Mutations in a minibinder against antibiotic biosynthesis monooxygenase

Target, antibiotic biosynthesis monooxygenase: MIYEHAELRINPETEEEFLAEFTAATHLLLAAQGCHSVELQASVDTAGIYLLRVGWESLEDHTVVFPGTSQAEVLYKILLAHCLEAPHVVHFSGQDVLNTR

Starting binder: GIKKEIKAKLDALSKKKGLTLEDVLDLHDELWGLLPQMRQRIADAADKIGSEIDKKEYAVKNKEASYIFINEVFERLVEIKKLVGQ

Predicted starting complex, target first:
């Protein structure tokens, strides 16, 4: 299990539209091969900042399979329309390194 | 090739007078329509490789490179979008 973390900086003038469009498109991301979960969380520190957190079965499902899909096209278009900056994307293991016993 | 064509279209868009958000979104749609051709060219090149192990390795490596290129194109489109209304 791998978790994608994408920090999104959303245009405040279109934030309501972004939330509606992204909510409507969530089923497309959940239908993607290897996608287990999709969460979009607002920053408590800075208005307009969101964490998009996506659970993938493998890194390859996100970085090799997903980019060529119609689901990716739709999601990239929503992000292009509403993000002020390119999202900062990083990946984390689902393995809790503190739970090694 | 297709990568050079994409870069030329991005350069032209960045210089367009009266640039709109729709112009940026339209190019995004056009570029995504080119992905099947890119993937087919990778498949065609892989067919020329005699070893099945080397053929598979080539295909995986080129899909990863395509992902890197797609993200570079997206980042470029976001930067071009900042020019809208200037």
């Amino acid at each position: 299990m791998i978790y994608e973390h994408a920090e999104l900086r959303i245009n405040p003038e279109t934030e309501e539209e972004f939330l509606a469009e992204f909510t409507a498109a969530t089923h497309l991301l959940l239908a993607a091969q290897g996608c287990h979960s999709v969460e979009l969380q607002a920053s408590v520190d800075t208005a307009g900042i969101y964490l998009l957190r996506v659970g993938w079965e493998s890194l390859e499902d996100h970085t090799v399979v997903f980019p060529g899909t119609s689901q990716a096209e739709v999601l990239y278009k929503i992000l292009l329309a509403h993000c002020l900056e390119a999202p900062h994307v990083v990946h984390f293991s689902g393995q809790d390194v503190l739970n090694t016993r | 090739g297709i990568k050079k064509e994409i870069k030329a279209k991005l350069d032209a868009l960045s210089k367009k007078k009266g640039l709109t958000l729709e112009d940026v979104l339209d190019l995004h749609d056009e570029l995504w329509g080119l992905l099947p051709q890119m993937r087919q060219r990778i498949a065609d090149a892989a067919d020329k490789i005699g070893s099945e192990i080397d053929k598979k390795e080539y295909a995986v490596k080129n899909k990863e490179a395509s992902y890197i290129f797609i993200n570079e194109v997206f980042e470029r489109l976001v930067e071009i979008k900042k020019l809208v209304g200037q």

All structures here are computed, and the effects on binding are predictions that no experiment has checked.

1. H28F is predicted to bind about as well as the starting design, which remains the template, the best design so far. In the binder's second helix, H28 rests against the target's helical residues Y76, K77 and L80. Phenylalanine keeps these neighbors and reaches target E73, while binder R39 gains a hydrogen bond to the backbone of target V64. Either ring seems to fit in this setting.

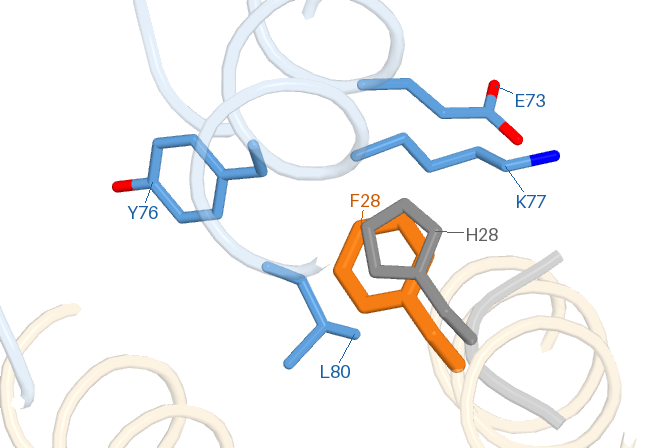
H28F, with the old side chain in gray, the new one in orange and target residues E73, Y76, K77 and L80 in blue. The close-ups each come from a single predicted structure, whose polar contacts are dashed; the text counts only contacts that most of the models share.

2. With F74I, predicted binding is far worse. F74, in the binder's third helix, covers a hydrophobic patch formed by target Y76, L79, L80 and P87, and the mutant cannot be placed reliably on the target. Isoleucine is also hydrophobic, but it is shorter and branches next to the backbone, so it may lack the reach or shape this patch needs.

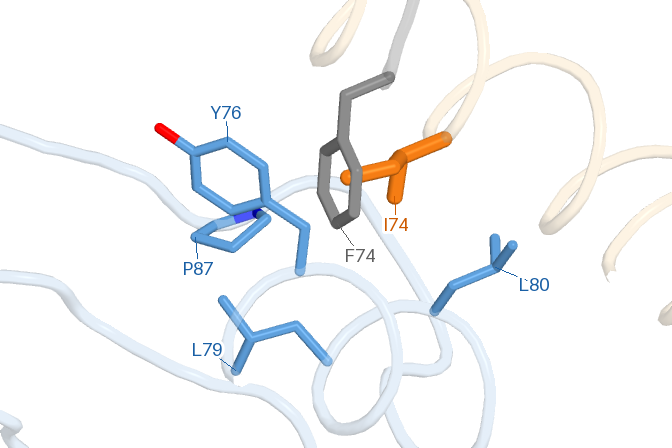
F74I beside target Y76, L79, L80 and P87.

3. The double mutant H28F/K81A is predicted to bind worse. F28 keeps the histidine's contacts. Binder K81, late in the third helix, hydrogen-bonds to the backbone of target L80, A81 and C83, whereas alanine only grazes L80. Smaller gains and losses occur nearby. Since H28F alone is neutral on this template, K81A is the likely cause: lysine's ammonium group suits the carbonyls exposed where a target helix ends.

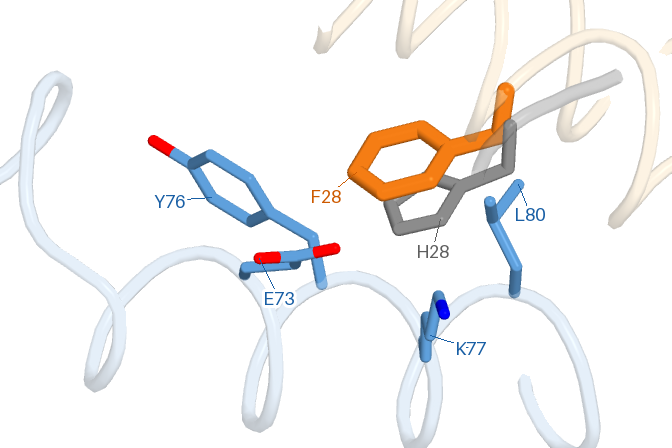
The H28F mutation of H28F/K81A, with target E73, Y76, K77 and L80.

4. K81E/K82E reverses two neighboring charges and is predicted to bind far worse. In the template, binder K81 bonds to the target backbone and K82 forms a salt bridge with target E85. The mutant has no dependable bound structure. Glutamates would probably be repelled by both the carbonyls and E85, though the share of each mutation is unknown.

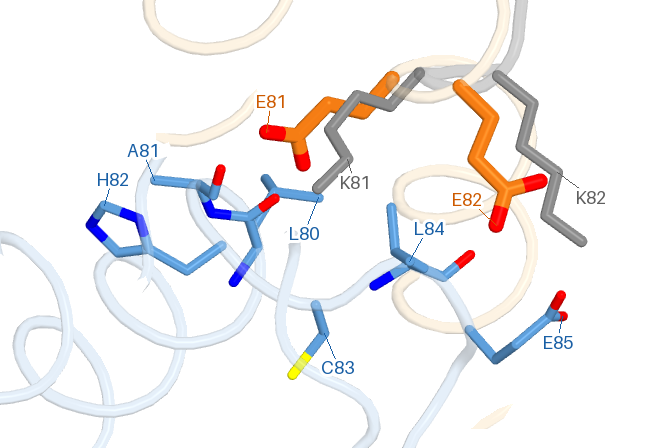
K81E/K82E laid onto the template's pose, near target L80, A81, C83 and E85.

5. Shortening binder L77 with L77V makes predicted binding much worse. This third-helix leucine touches target L80, a side chain also met by binder V24, L25, H28 and F74. With valine, no convincing complex emerges. It may leave a gap in this hydrophobic cluster, and it is also less suited to a helix than leucine.

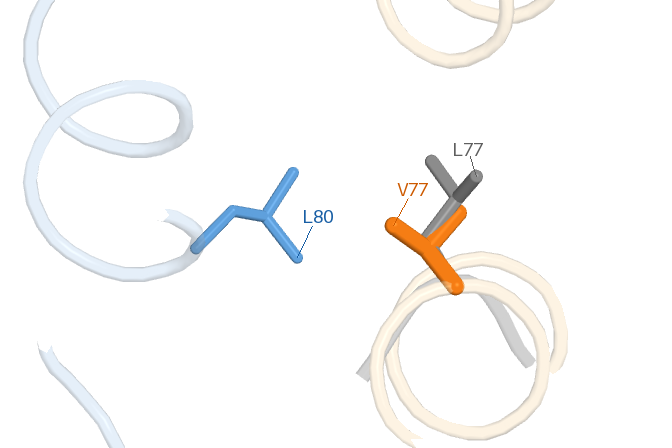
L77V next to target L80.

6. V78K is predicted to bind far worse than the template. Binder V78 lies against E85 and A86 in a target loop, and the mutant's position on the target is uncertain. Although lysine might seem a natural partner for E85, a plausible reading is that this spot is too enclosed to accept a charge, especially with binder K81 and K82 close by.

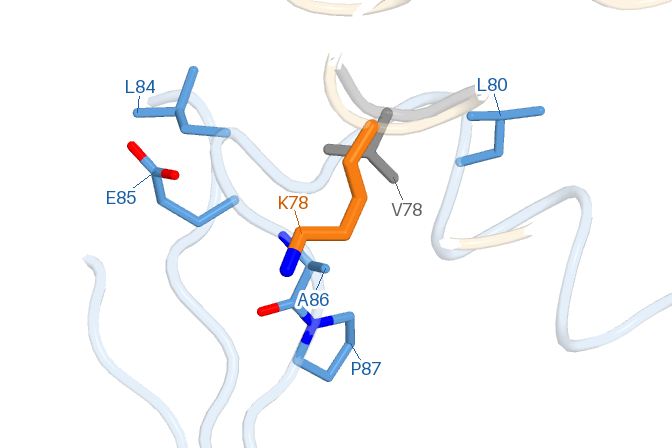
V78K superimposed on the template's pose, with target L80, L84, E85, A86 and P87.

7. E64I leaves predicted binding essentially unchanged. Binder E64, in the third helix, only brushes target V64. Isoleucine makes fuller contact with it, and binder R39 gains a hydrogen bond to that valine's backbone. Extra contact at this apparent edge of the interface seems to be worth little, and the mutation is not kept.

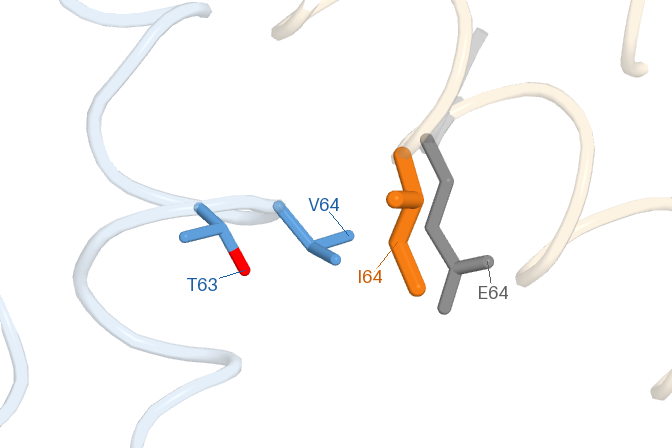
E64I alongside target T63 and V64.

8. For G1S, the prediction is neither better nor worse binding. The binder's first residue sits in a loop and makes no lasting contact with the target as either glycine or serine, which fits the lack of effect. The starting design is still the template.

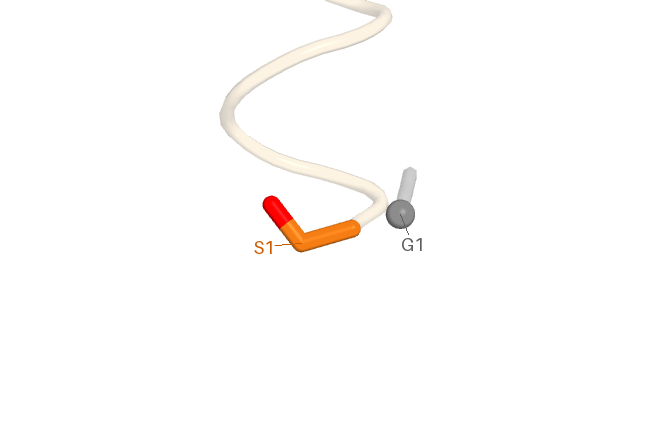
G1S, with no target residue near enough to be shown.

9. W32I/V78L is predicted to bind much worse. In the template, W32 of the second helix spreads across target P67, A72, E73 and Y76, while V78 meets target E85 and A86. The mutant yields no trustworthy arrangement of the two proteins. Losing the broad tryptophan ring could be costly, but the result cannot be assigned to either mutation alone.

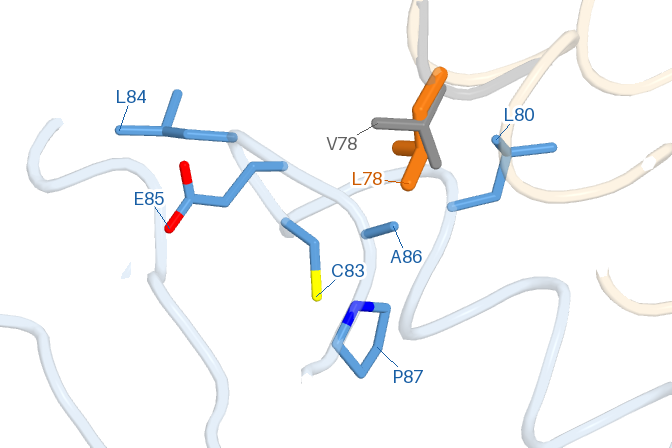
The V78L mutation of W32I/V78L, with target L80 and C83 through P87.

10. S66V is predicted to bind better and becomes the template. Neither serine nor valine at this third-helix position touches the target consistently. Elsewhere, binder F74 gains contact with target A86, binder W32 loses target P67, and binder E64 comes near the like-charged target E60. These shifts do not clearly explain the gain, which may come from packing within the binder.

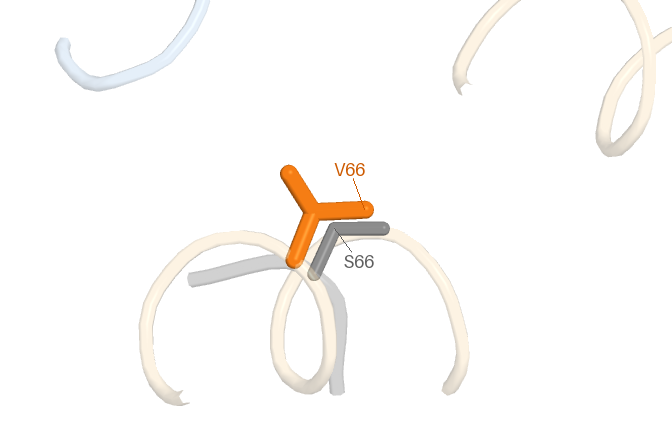
S66V, with no target residue within drawing range.

11. Adding F74M to the S66V template gives better predicted binding, and the mutation is carried forward. Methionine retains the contacts with target Y76, L79, L80 and P87 but gives up A86. Binder R39 now hydrogen-bonds to the backbone of target V64, and binder Y67 reaches target H62. The patch apparently needs no aromatic ring, and a long, flexible side chain may adapt to it where branched isoleucine could not.

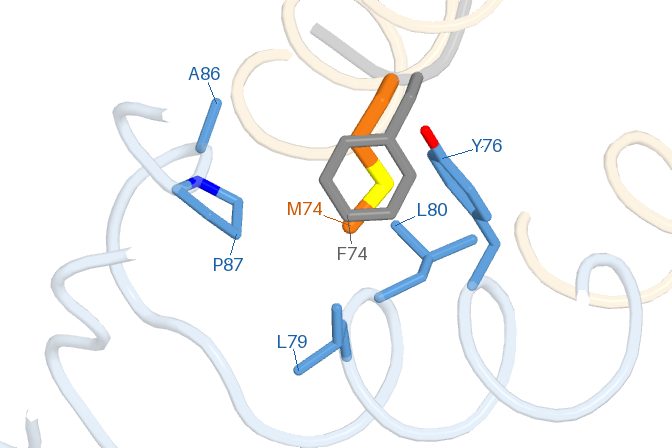
F74M among target Y76, L79, L80, A86 and P87.

12. H28F, now made on the S66V/F74M template, is predicted to bind far worse. Here binder H28 hydrogen-bonds to the backbone of target E73 as well as touching Y76, K77 and L80. Phenylalanine cannot form that bond, and the mutant has no well-defined binding mode. The bond may explain the contrast with mutant 1, a reminder that a mutation's effect depends on the surrounding sequence.

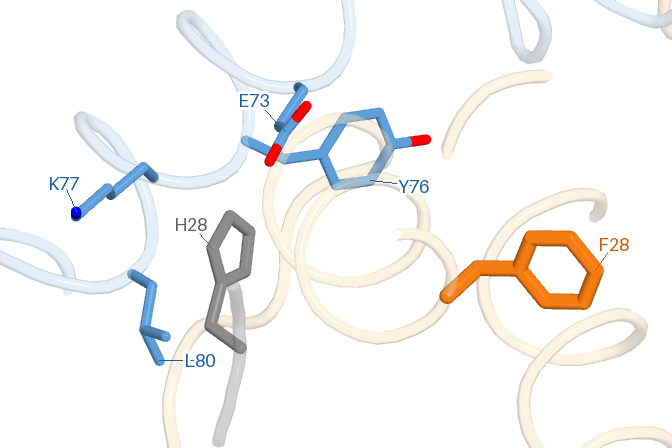
H28F overlaid on the template's pose, with target E73, Y76, K77 and L80.

13. Predicted binding is worse for Q37K/M74F. Binder position 37, in the second helix, has no stable target contact before or after. The restored F74 regains target A86, while binder Y67 loses target H62. Undoing the change from mutant 11 probably accounts for the decline, although Q37K is not tested separately.

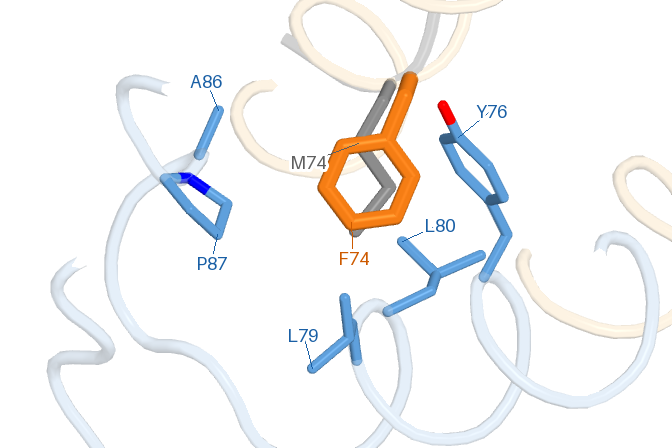
The M74F mutation of Q37K/M74F, with target Y76, L79, L80, A86 and P87.

14. W32Y exchanges one aromatic residue for another and is predicted to bind far worse. Tyrosine keeps target E73 and Y76 and adds a hydrogen bond to the backbone of P67, but loses A72. Binder R39 also lets go of target V64 and G68, and binder Y67 of target H62. Tryptophan's larger surface seems to support this region in a way the new bond cannot replace.

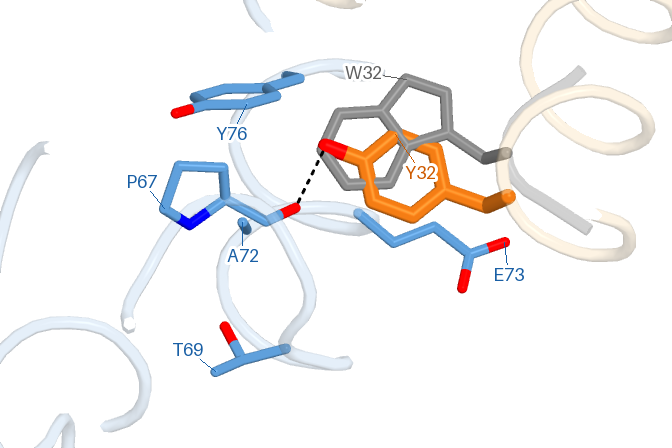
W32Y facing target P67, T69, A72, E73 and Y76.

15. H28F/P36M is predicted to bind better, and both mutations join the template. F28 trades the hydrogen bond to target E73 for close contact with that residue, keeping Y76, K77 and L80. Binder P36 has no regular target partner, but M36 reaches G68 in a target loop. Binder W32 and R39 both gain target P67, binder E64 parts from target E60 and V64, and binder M74 loses target L79. Comparison with mutant 12 points to P36M as what makes F28 acceptable here, perhaps because removing a proline lets the second helix settle differently. P36M is not tested alone.

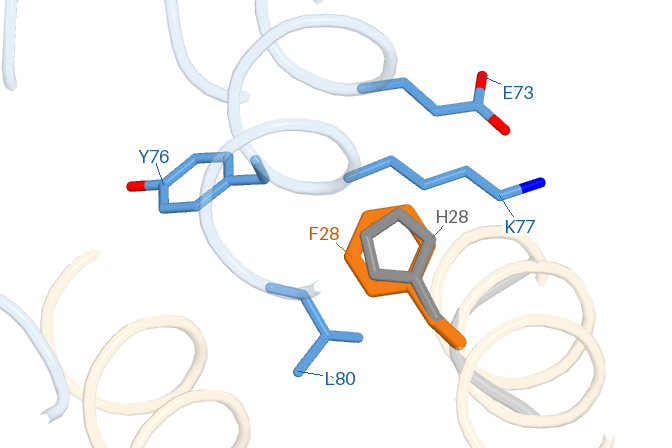
The H28F mutation of H28F/P36M, with target E73, Y76, K77 and L80.

16. V78M is predicted to bind about as well as the new template and is not retained. Methionine keeps valine's contacts with target E85 and A86 and extends to L80 and C83. Binder E64 gains a hydrogen bond to target T63, but the salt bridge between binder K82 and target E85 disappears. The site seems to have room for a longer uncharged side chain, with gains and losses roughly canceling.

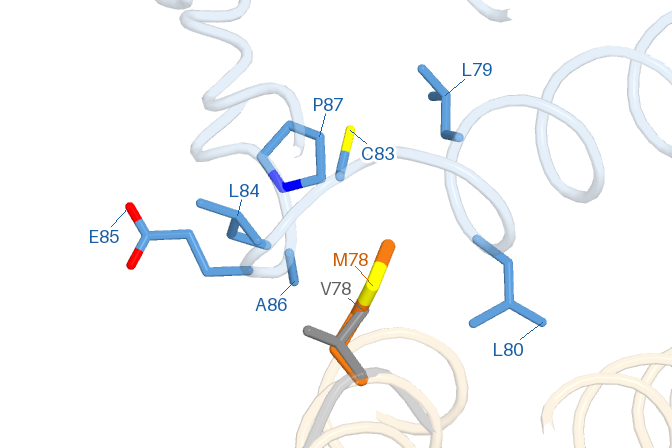
V78M with target L79, L80 and C83 through P87.

The best design overall is mutant 15, which carries H28F/P36M/S66V/F74M and is predicted to bind far better than the starting design, with a confidently modeled interface.

Final binder: GIKKEIKAKLDALSKKKGLTLEDVLDLFDELWGLLMQMRQRIADAADKIGSEIDKKEYAVKNKEAVYIFINEVMERLVEIKKLVGQ

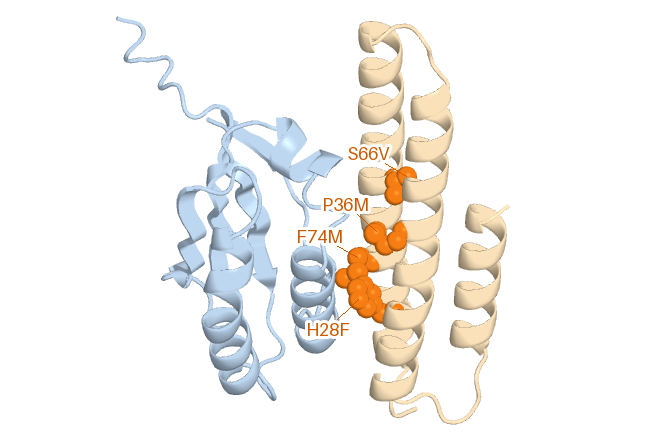
The final complex, with the target in pale blue, the binder in pale orange and the side chains of H28F/P36M/S66V/F74M as orange spheres.

The predictions favor a binder that surrounds target Y76 and L80 with well-fitted hydrophobic side chains from its second and third helices. On the binder, that means tryptophan at 32, leucine at 77, methionine in preference to phenylalanine at 74, and valine or methionine at 78, with V24, L25 and I70 completing the surface. Valine is favored at 66 despite making no consistent target contact. Position 28 takes histidine or phenylalanine depending on context, and the best result pairs F28 with M36.

Around this core, the models favor binder K81 for its bonds to the backbone at the end of the target helix. The best design also links binder K82 to target E85, D29 to target K77, N71 to target Y76 and R39 to the backbone of target V64, though none of these is mutated on its own. The predictions argue against isoleucine at binder position 74, valine at 77, tyrosine at 32, lysine at 78, alanine at 81 and paired glutamates at 81 and 82. They also show that added contacts alone do not ensure better predicted binding.